Editing a minibinder against Arthrobacter RidA

The target is the enamine deaminase RidA (YjgF/YER057c/UK114 family) from Arthrobacter.

Target sequence: MTARESGVLQYKGLIGGGVDMEEAKAAARIASKNAVDAIEASPEGRRTILRVVQTTVYLACVEGFESHSQVADAASEYLRDRLGSQILGARVAIGVSSLPGGSPVEIQLTATARTVIGENPRAGS

Starting binder sequence: MSAEVERNEGGAYFRLRIEILSYDPDTRIFEAKITASMSGADSPPPELEAAIREMAREAFRRVV

Computed backbone of the complex, before any changes:
Amino acid sequence: MTARESGVLQYKGLIGGGVDMEEAKAAARIASKNAVDAIEASPEGRRTILRVVQTTVYLACVEGFESHSQVADAASEYLRDRLGSQILGARVAIGVSSLPGGSPVEIQLTATARTVIGENPRAGS
Amino acid sequence: MSAEVERNEGGAYFRLRIEILSYDPDTRIFEAKITASMSGADSPPPELEAAIREMAREAFRRVV
């Protein structure tokens, strides 16, 4: 039922067609994790996210699908748990006919962050 | 100033854009606006991680 139990998550297809609601929610959580991981990555440590300006959840779904917010809520829940609700900003859920690679969900996360470049005088290394 | 990397490998789509908002040369602190567009792939490939690191280095050099 869910590919998550195999330790590799890969979902392809339209929500309401080849991808069901629980698979779509799982894809949304993974996409959200990937987005935060990418933003926090830094050559000299981790960037600190100061504020999430907007989260856009793109949903590749069949015609007539109407539960966009239920899938997007899975992304919001992940982000709230990871970053805290006070950091989150606007959220938009958008239905589309297709996404790259046949993905059911894509997350666009826009955030402000800070990082320190160079030495950290307190760090042991 | 901004930099961007984009990849589409094995159905996994990734795009990251970094826009430097400010740099304080006394503290060496950057503030940036970052937009990440990500699919639900298990993990990004190692080349993409290397590209992100190189893009961040390039953005820093342009400011300094």
């Amino acid at each position: 039922m869910t590919a998550r139990e195999s330790g590799v998550l890969q979902y392809k297809g339209l929500i309401g067609g080849g991808v069901d609601m629980e698979e779509a929610k799982a894809a949304a959580r993974i996409a959200s994790k990937n987005a935060v991981d990418a933003i926090e990555a830094s050559p000299e440590g981790r960037r600190t996210i100061l504020r999430v300006v907007q989260t856009t959840v793109y949903l590749a779904c069949v015609e007539g699908f109407e539960s966009h917010s239920q899938v997007a809520d899975a992304a919001s829940e992940y982000l709230r748990d990871r970053l805290g609700s006070q950091i989150l900003g606007a959220r938009v859920a958008i239905g589309v006919s297709s996404l790259p690679g046949g993905s059911p969900v894509e997350i666009q996360l826009t955030a402000t962050a800070r990082t320190v470049i160079g030495e950290n005088p307190r760090a042991g290394s | 100033m901004s930099a961007e990397v984009e990849r589409n490998e094995g159905g996994a789509y990734f795009r990251l854009r970094i826009e430097i908002l400010s740099y304080d040369p006394d503290t060496r602190i950057f503030e940036a606006k970052i937009t990440a567009s990500m699919s639900g792939a298990d993990s990004p490939p190692p080349e993409l991680e290397a590209a992100i690191r190189e893009m961040a280095r390039e953005a820093f050099r342009r400011v300094v």

All structures and outcomes here are computed predictions, not measurements, and real binding may differ.

How does the binder mutant p.Ala32Val + p.Phe60Tyr compare with the starting design in affinity? It is predicted to outperform it, and both edits are kept. In the binder's third strand, Val32 retains the backbone hydrogen bond to target Ala113 and adds packing against it. On the helix, Tyr60 trades contact with target Ile117 for Thr115 and hydrogen bonds to target Arg47, which phenylalanine's side chain cannot do. Either edit could supply the gain.

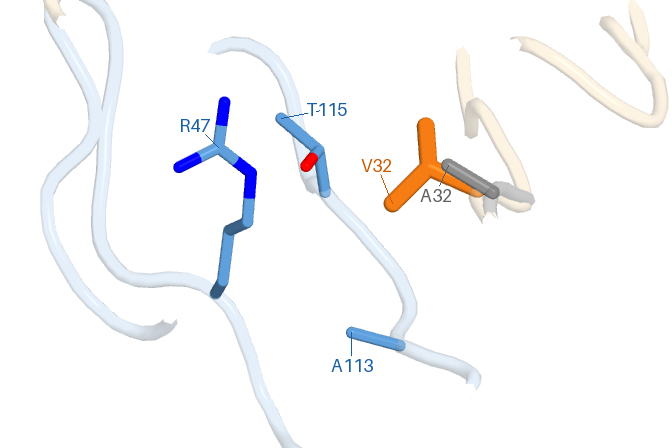
The p.Ala32Val edit, with the old side chain gray, the new one orange, and target Arg47, Ala113 and Thr115 blue. Only one of the repeated predictions is pictured each time, with dashes for its possible hydrogen bonds; the text follows the consensus of the predictions, so the two can differ.

With p.Ile18Leu + p.Phe30His, is binding tightened or loosened? Loosened, the prediction says, relative to the best design so far. Binder position 18 only grazes target Arg47 either way. His30 keeps the backbone bond to target Thr115 but loses phenylalanine's contact with Ile117, so a polar ring may suit this hydrophobic spot less well.

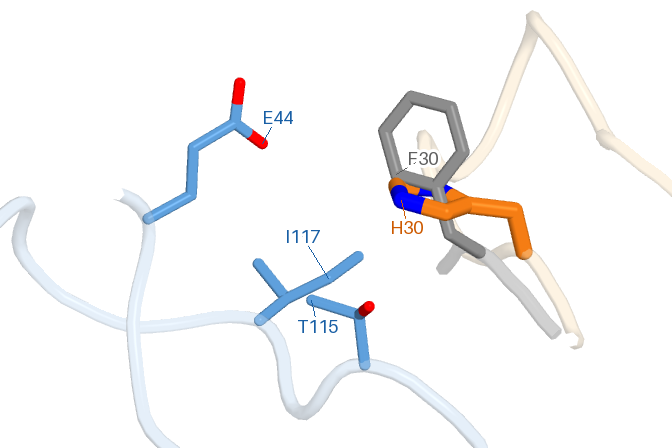
The p.Phe30His edit with target Glu44, Thr115 and Ile117.

Is p.Lys33Arg + p.Ala41Gly + p.Val64Ala worth making? Probably not; binding is predicted to fall. Binder Arg33 still lies against target Thr110, and Gly41 keeps its backbone bond to target Asn34. Only a faint touch between the binder's last residue and target Ile117 disappears, so the contacts explain little.

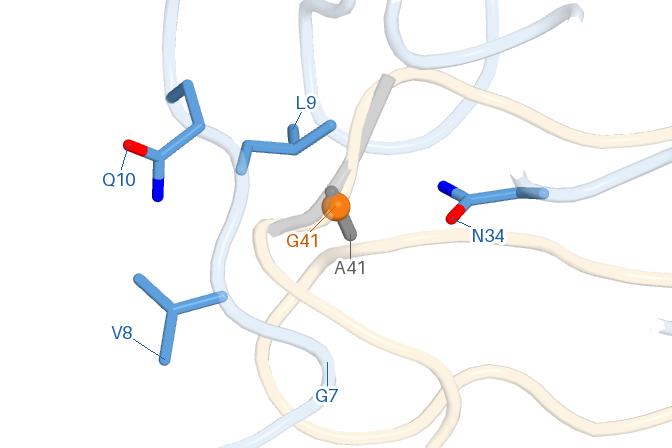
The p.Ala41Gly edit with target Gly7 to Gln10 and Asn34.

What verdict does p.Lys33Met + p.Glu47Phe earn? Unfavourable; predicted binding goes down. Methionine rests on target Thr110 as lysine does, and binder helix position 47 has no lasting target contact before or after. Two charged side chains become hydrophobic, but no lost contact accounts for the decline.

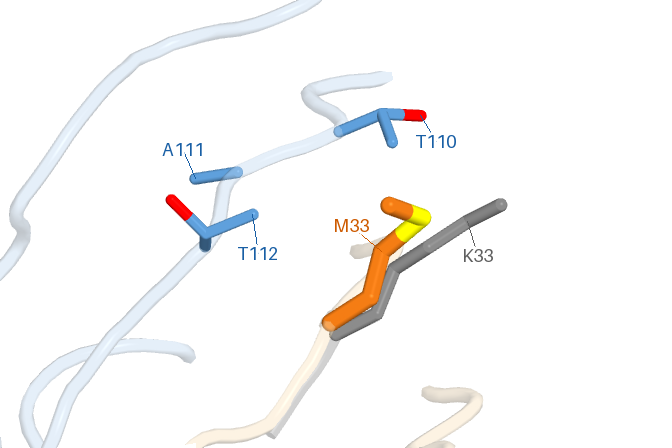
The p.Lys33Met edit with target Thr110, Ala111 and Thr112.

Does p.Arg53Val strengthen the binder's hold? Yes, modelled binding strengthens, and the edit is carried forward. Arginine at this helix position touches target Pro43, whereas valine nestles against target Ala41, Ser42 and Pro43. A compact hydrophobic side chain seems to fit this loop better than a long, charged one.

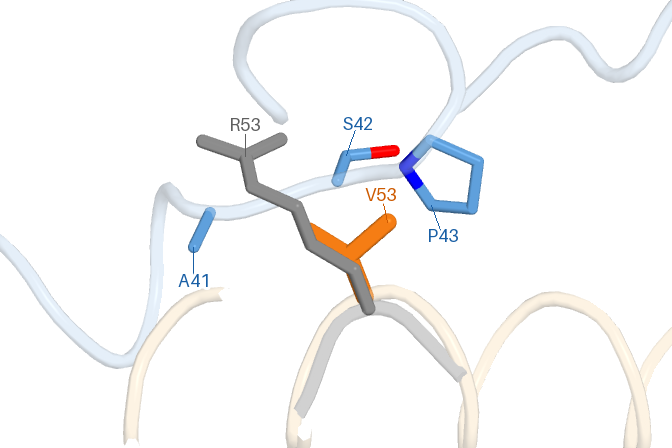
The p.Arg53Val edit with target Ala41, Ser42 and Pro43.

How does p.Ile34Val + p.Ala41Asn + p.Asp42Ala compare with the best design so far? Its predicted affinity is higher, and all three edits are kept. In the third strand, Val34 stays against target Ile39 but leaves Arg47. The binder's following loop rearranges: Asn41 moves from target Gly7, Val8 and Asn34 to pair with the Gln10 backbone and touch Tyr11 and Ser103. Binder Ala42 gives up aspartate's contacts with target Val8 and Gln10 and takes over the backbone bond to Asn34. No single edit can be credited.

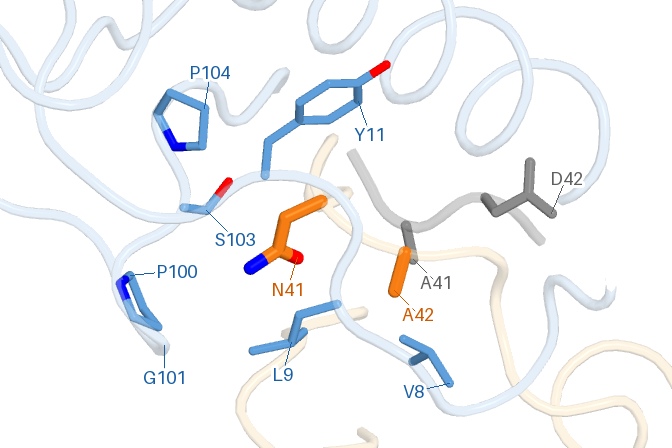
The p.Ala41Asn + p.Asp42Ala edits with target Val8, Tyr11 and Ser103, the old binder overlaid on the new pose.

Does p.Ile29Met + p.Glu49Thr tighten or loosen binding? It loosens it greatly, according to the model. Met29 extends beyond target Arg114 to Thr115 and Val116, yet neighbouring binder Arg28 loses its backbone bond to target Ile117. On the helix, Thr49 drops glutamate's contact with target Ala41. The added packing apparently cannot offset these losses.

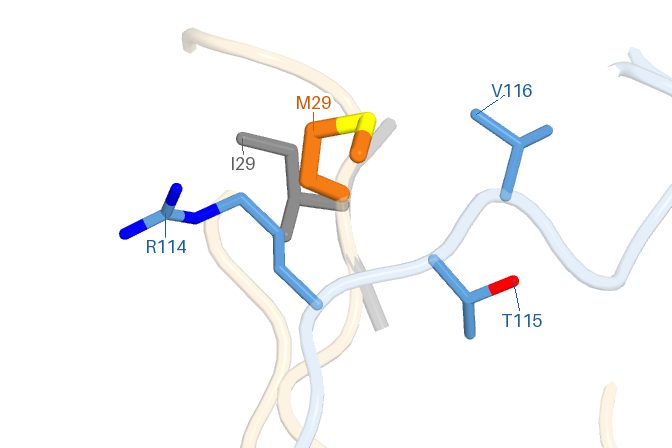
The p.Ile29Met edit with target Arg114, Thr115 and Val116.

Would p.Val32Ile + p.Ala42Tyr be worthwhile? Probably not; a steep fall in binding is predicted. Binder Ile32 keeps valine's contacts and also reaches target Arg47. Tyr42 lies against target Gly7, Val8 and Leu9 but forfeits the backbone bond to Asn34, suggesting that the large ring disturbs the binder's loop.

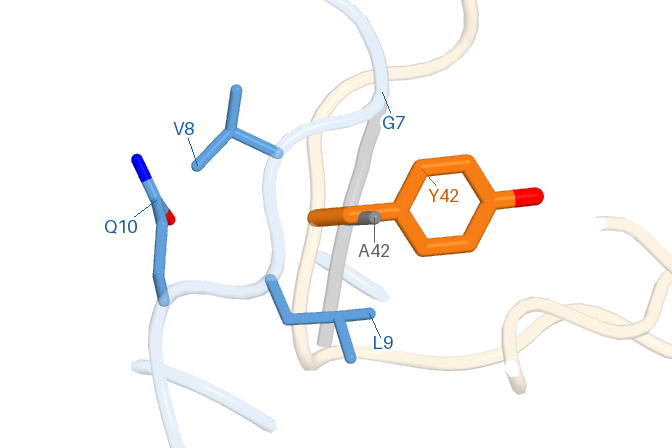
The p.Ala42Tyr edit with target Gly7 to Gln10.

What is the verdict on p.Ala42Val alone? Strongly unfavourable; computed binding drops sharply. Valine touches target Val8, but the backbone bond to target Asn34 goes, as do the contacts of binder Leu16 with target Ile39 and binder Met38 with target Ala38. Even modest extra bulk here may unsettle the wider interface.

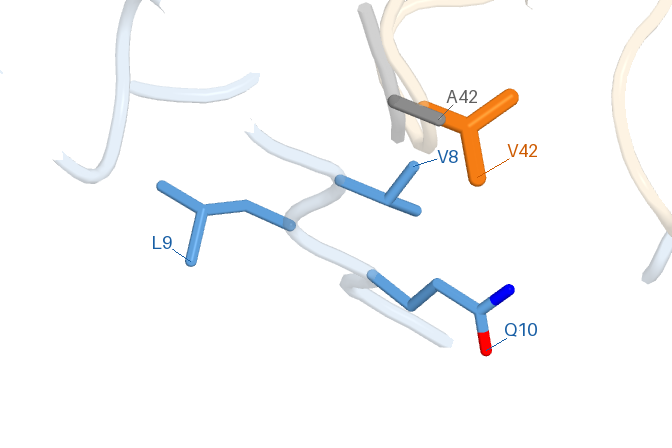
The p.Ala42Val edit with target Val8, Leu9 and Gln10.

Does p.Lys33Arg by itself strengthen the hold? No, predicted binding gets weaker. The positive charge and the contact with target Thr110 both remain, so the contacts leave the preference for lysine unexplained.

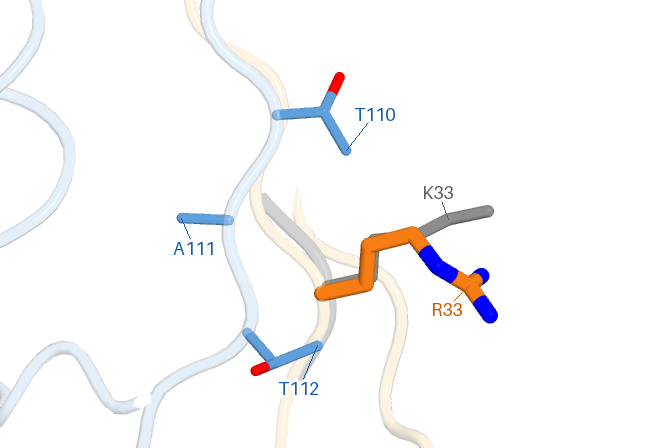
The p.Lys33Arg edit with target Thr110, Ala111 and Thr112.

How does the p.Phe30Asn mutant compare with the best design so far? It falls short in predicted affinity. Asn30 keeps both the backbone bond to target Thr115 and contact with Ile117, though contacts elsewhere slip. As with histidine, a polar side chain is probably a poorer partner for that isoleucine than phenylalanine is.

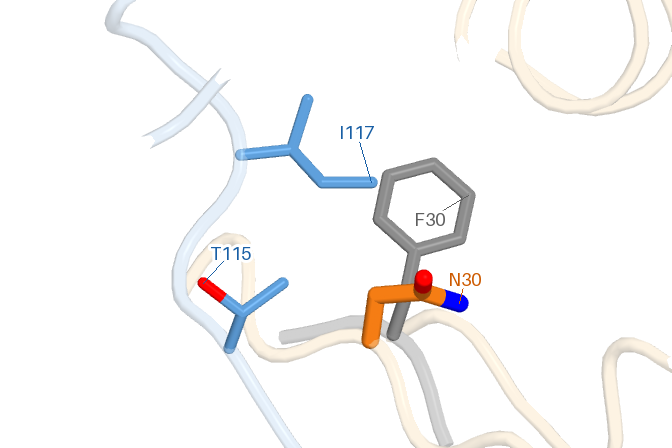
The p.Phe30Asn edit with target Thr115 and Ile117.

With p.Val34Leu, is binding tighter or looser? Much looser, by the look of the prediction. Leucine retains contact with target Ile39 and the backbone bond to Ala111, and reaches Arg47 as the original isoleucine does. However, binder Leu16 parts from target Ile39 and binder Val53 from target Ala41, so the longer side chain may crowd its neighbours away.

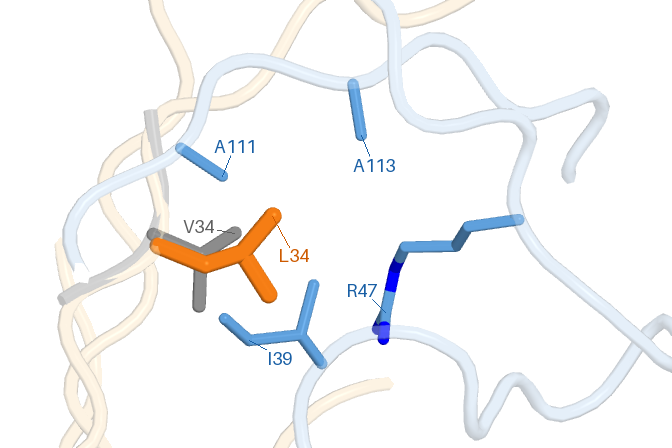
The p.Val34Leu edit with target Ile39, Arg47, Ala111 and Ala113.

Is p.Leu16Gly + p.Val32Leu worth trying? Probably not; binding is expected to fall a long way. Glycine strips the binder's second strand of a side chain that covers target Ala38 and Ile39. Leu32 keeps the backbone bond to target Ala113 but loses valine's packing there. Both edits remove hydrophobic contact, and either could be responsible.

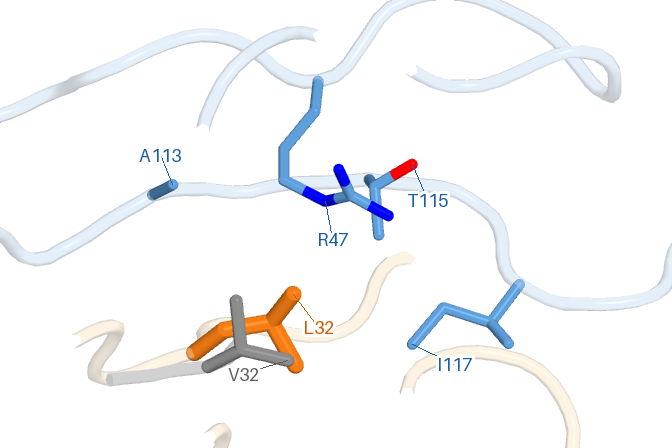
The p.Val32Leu edit with target Arg47, Ala113, Thr115 and Ile117.

What verdict would you give p.Ser37Pro + p.Tyr60Gln? Very unfavourable; predicted binding plunges. Beforehand, Ser37 hydrogen bonds to target Gln108, while Tyr60 bonds to target Arg47 and touches Pro43, Thr115 and Ile117. The mutant cannot be placed reliably on the target, so its contacts are unknown. Proline may distort the strand, and glutamine lacks tyrosine's broad ring.

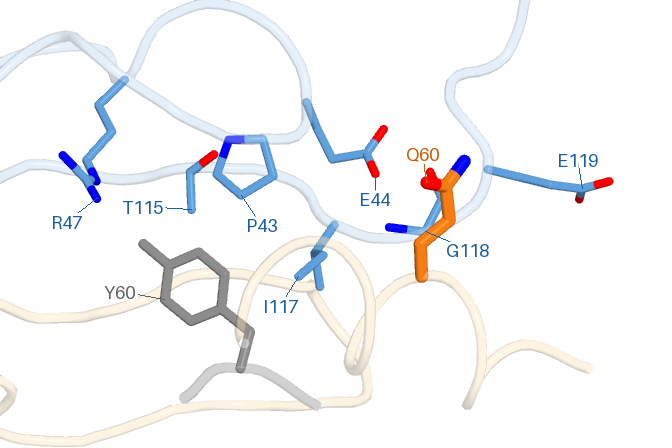
The p.Tyr60Gln edit with target Pro43, Arg47, Thr115 and Ile117, the mutant overlaid on the earlier design's pose.

Does p.Ile18Ala + p.Ala42Gly + p.Glu49Lys give a firmer grip? No, modelled binding becomes much weaker. Ala18 no longer brushes target Arg47, and the charge-reversed Lys49 hardly reaches target Ala41. Gly42 keeps the bond to target Asn34, but binder Asn41 loses its pairing with target Gln10, perhaps because glycine slackens the loop.

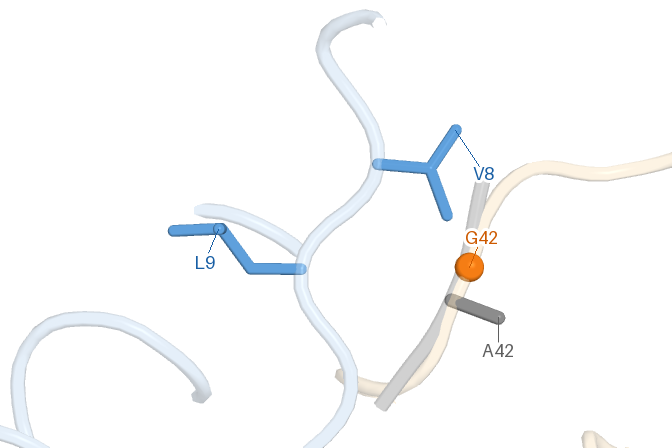
The p.Ala42Gly edit with target Val8 and Leu9.

How does p.Ser37His + p.Asn41Tyr fare against the best design so far? Its predicted binding falls short. His37 preserves the hydrogen bond to target Gln108 and adds packing. Tyr41 leaves target Gln10, Tyr11 and Ser103 for Gly7, Val8 and Asn34. New backbone bonds form along the binder's loop, but they may not repay those lost to target Gly101 and Val105.

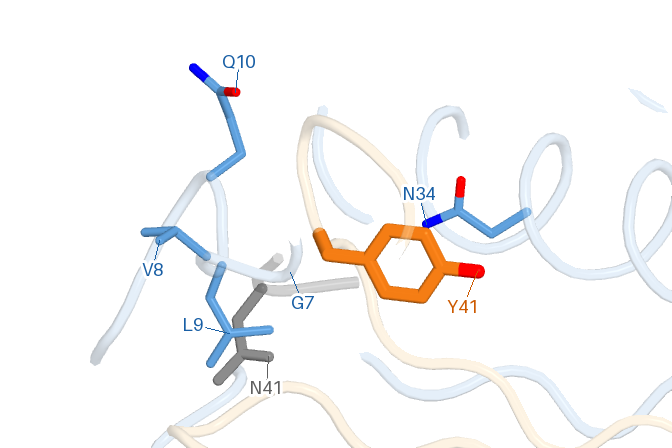
The p.Asn41Tyr edit with target Gly7 to Gln10 and Asn34, the old binder overlaid on the new pose.

With p.Ala42Ile + p.Pro44Thr, is binding tightened or loosened? Loosened, in the model. Ile42 exchanges the backbone bond to target Asn34 for contact with Gln10, while Thr44 hydrogen bonds to target Asn34 where proline rests against it. Binder Leu16 and Met38 each lose a contact with the target helix, which may outweigh the loop's new bonds.

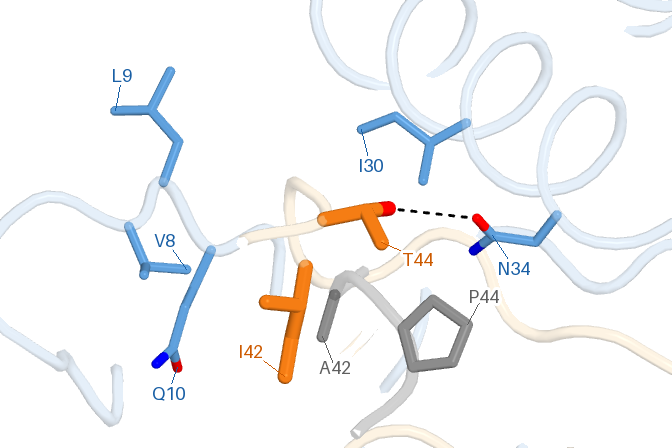
The p.Ala42Ile + p.Pro44Thr edits with target Gln10, Ile30 and Asn34.

Is p.Ala36Leu worth making? Probably not; a large loss of binding is predicted. In the third strand, alanine sits against target Ala35 and Ile39 and pairs with the Leu109 backbone. Leucine instead touches target Ala31 and Asn34 and pairs with Ile107, and the binder adopts a different pose. The original site seems too tight for it.

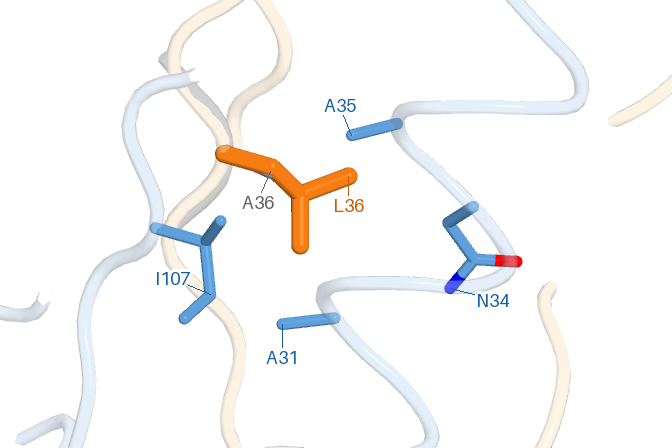
The p.Ala36Leu edit with target Ala31, Asn34, Ala35 and Ile107, the old binder overlaid on the new pose.

The best design overall carries p.Ala32Val + p.Ile34Val + p.Ala41Asn + p.Asp42Ala + p.Arg53Val + p.Phe60Tyr. It is predicted to bind far better than the starting design, with a confidently modelled interface.

Final binder sequence: MSAEVERNEGGAYFRLRIEILSYDPDTRIFEVKVTASMSGNASPPPELEAAIVEMAREAYRRVV

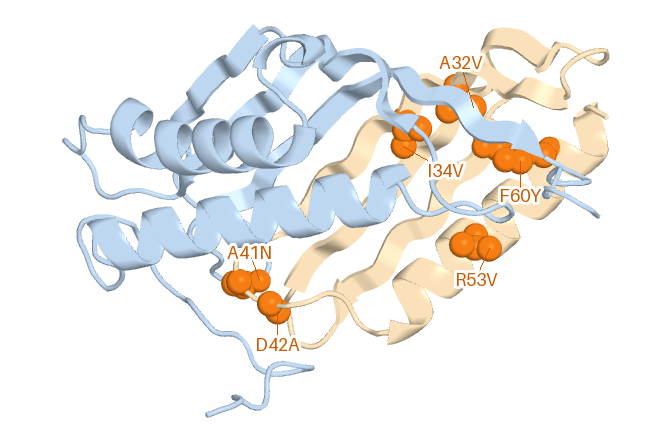
The whole final complex, with the target pale blue, the binder pale orange and the changed side chains as orange spheres.

The predictions favour a binder whose strand from Arg28 to Met38 pairs backbone to backbone with target Ile107 to Ile117. Its hydrophobic side chains need to be closely sized: phenylalanine at 30, valine at 32 and 34, and alanine at 36. Binder Leu16 and Met38 cover the target helix, while binder Lys33, Thr35 and Ser37 meet target Thr110 and Gln108.

On the binder's helix, the predictions favour compact Val53 against the target loop around Pro43, and the best design has Tyr60 offering both a ring and a hydrogen bond to target Arg47. In the binder's loop, they favour Asn41 beside a small Ala42. They argue against polar residues at binder position 30, arginine at 33, leucine at 34 or 36, extra bulk at 42 and, less certainly, proline in the pairing strand.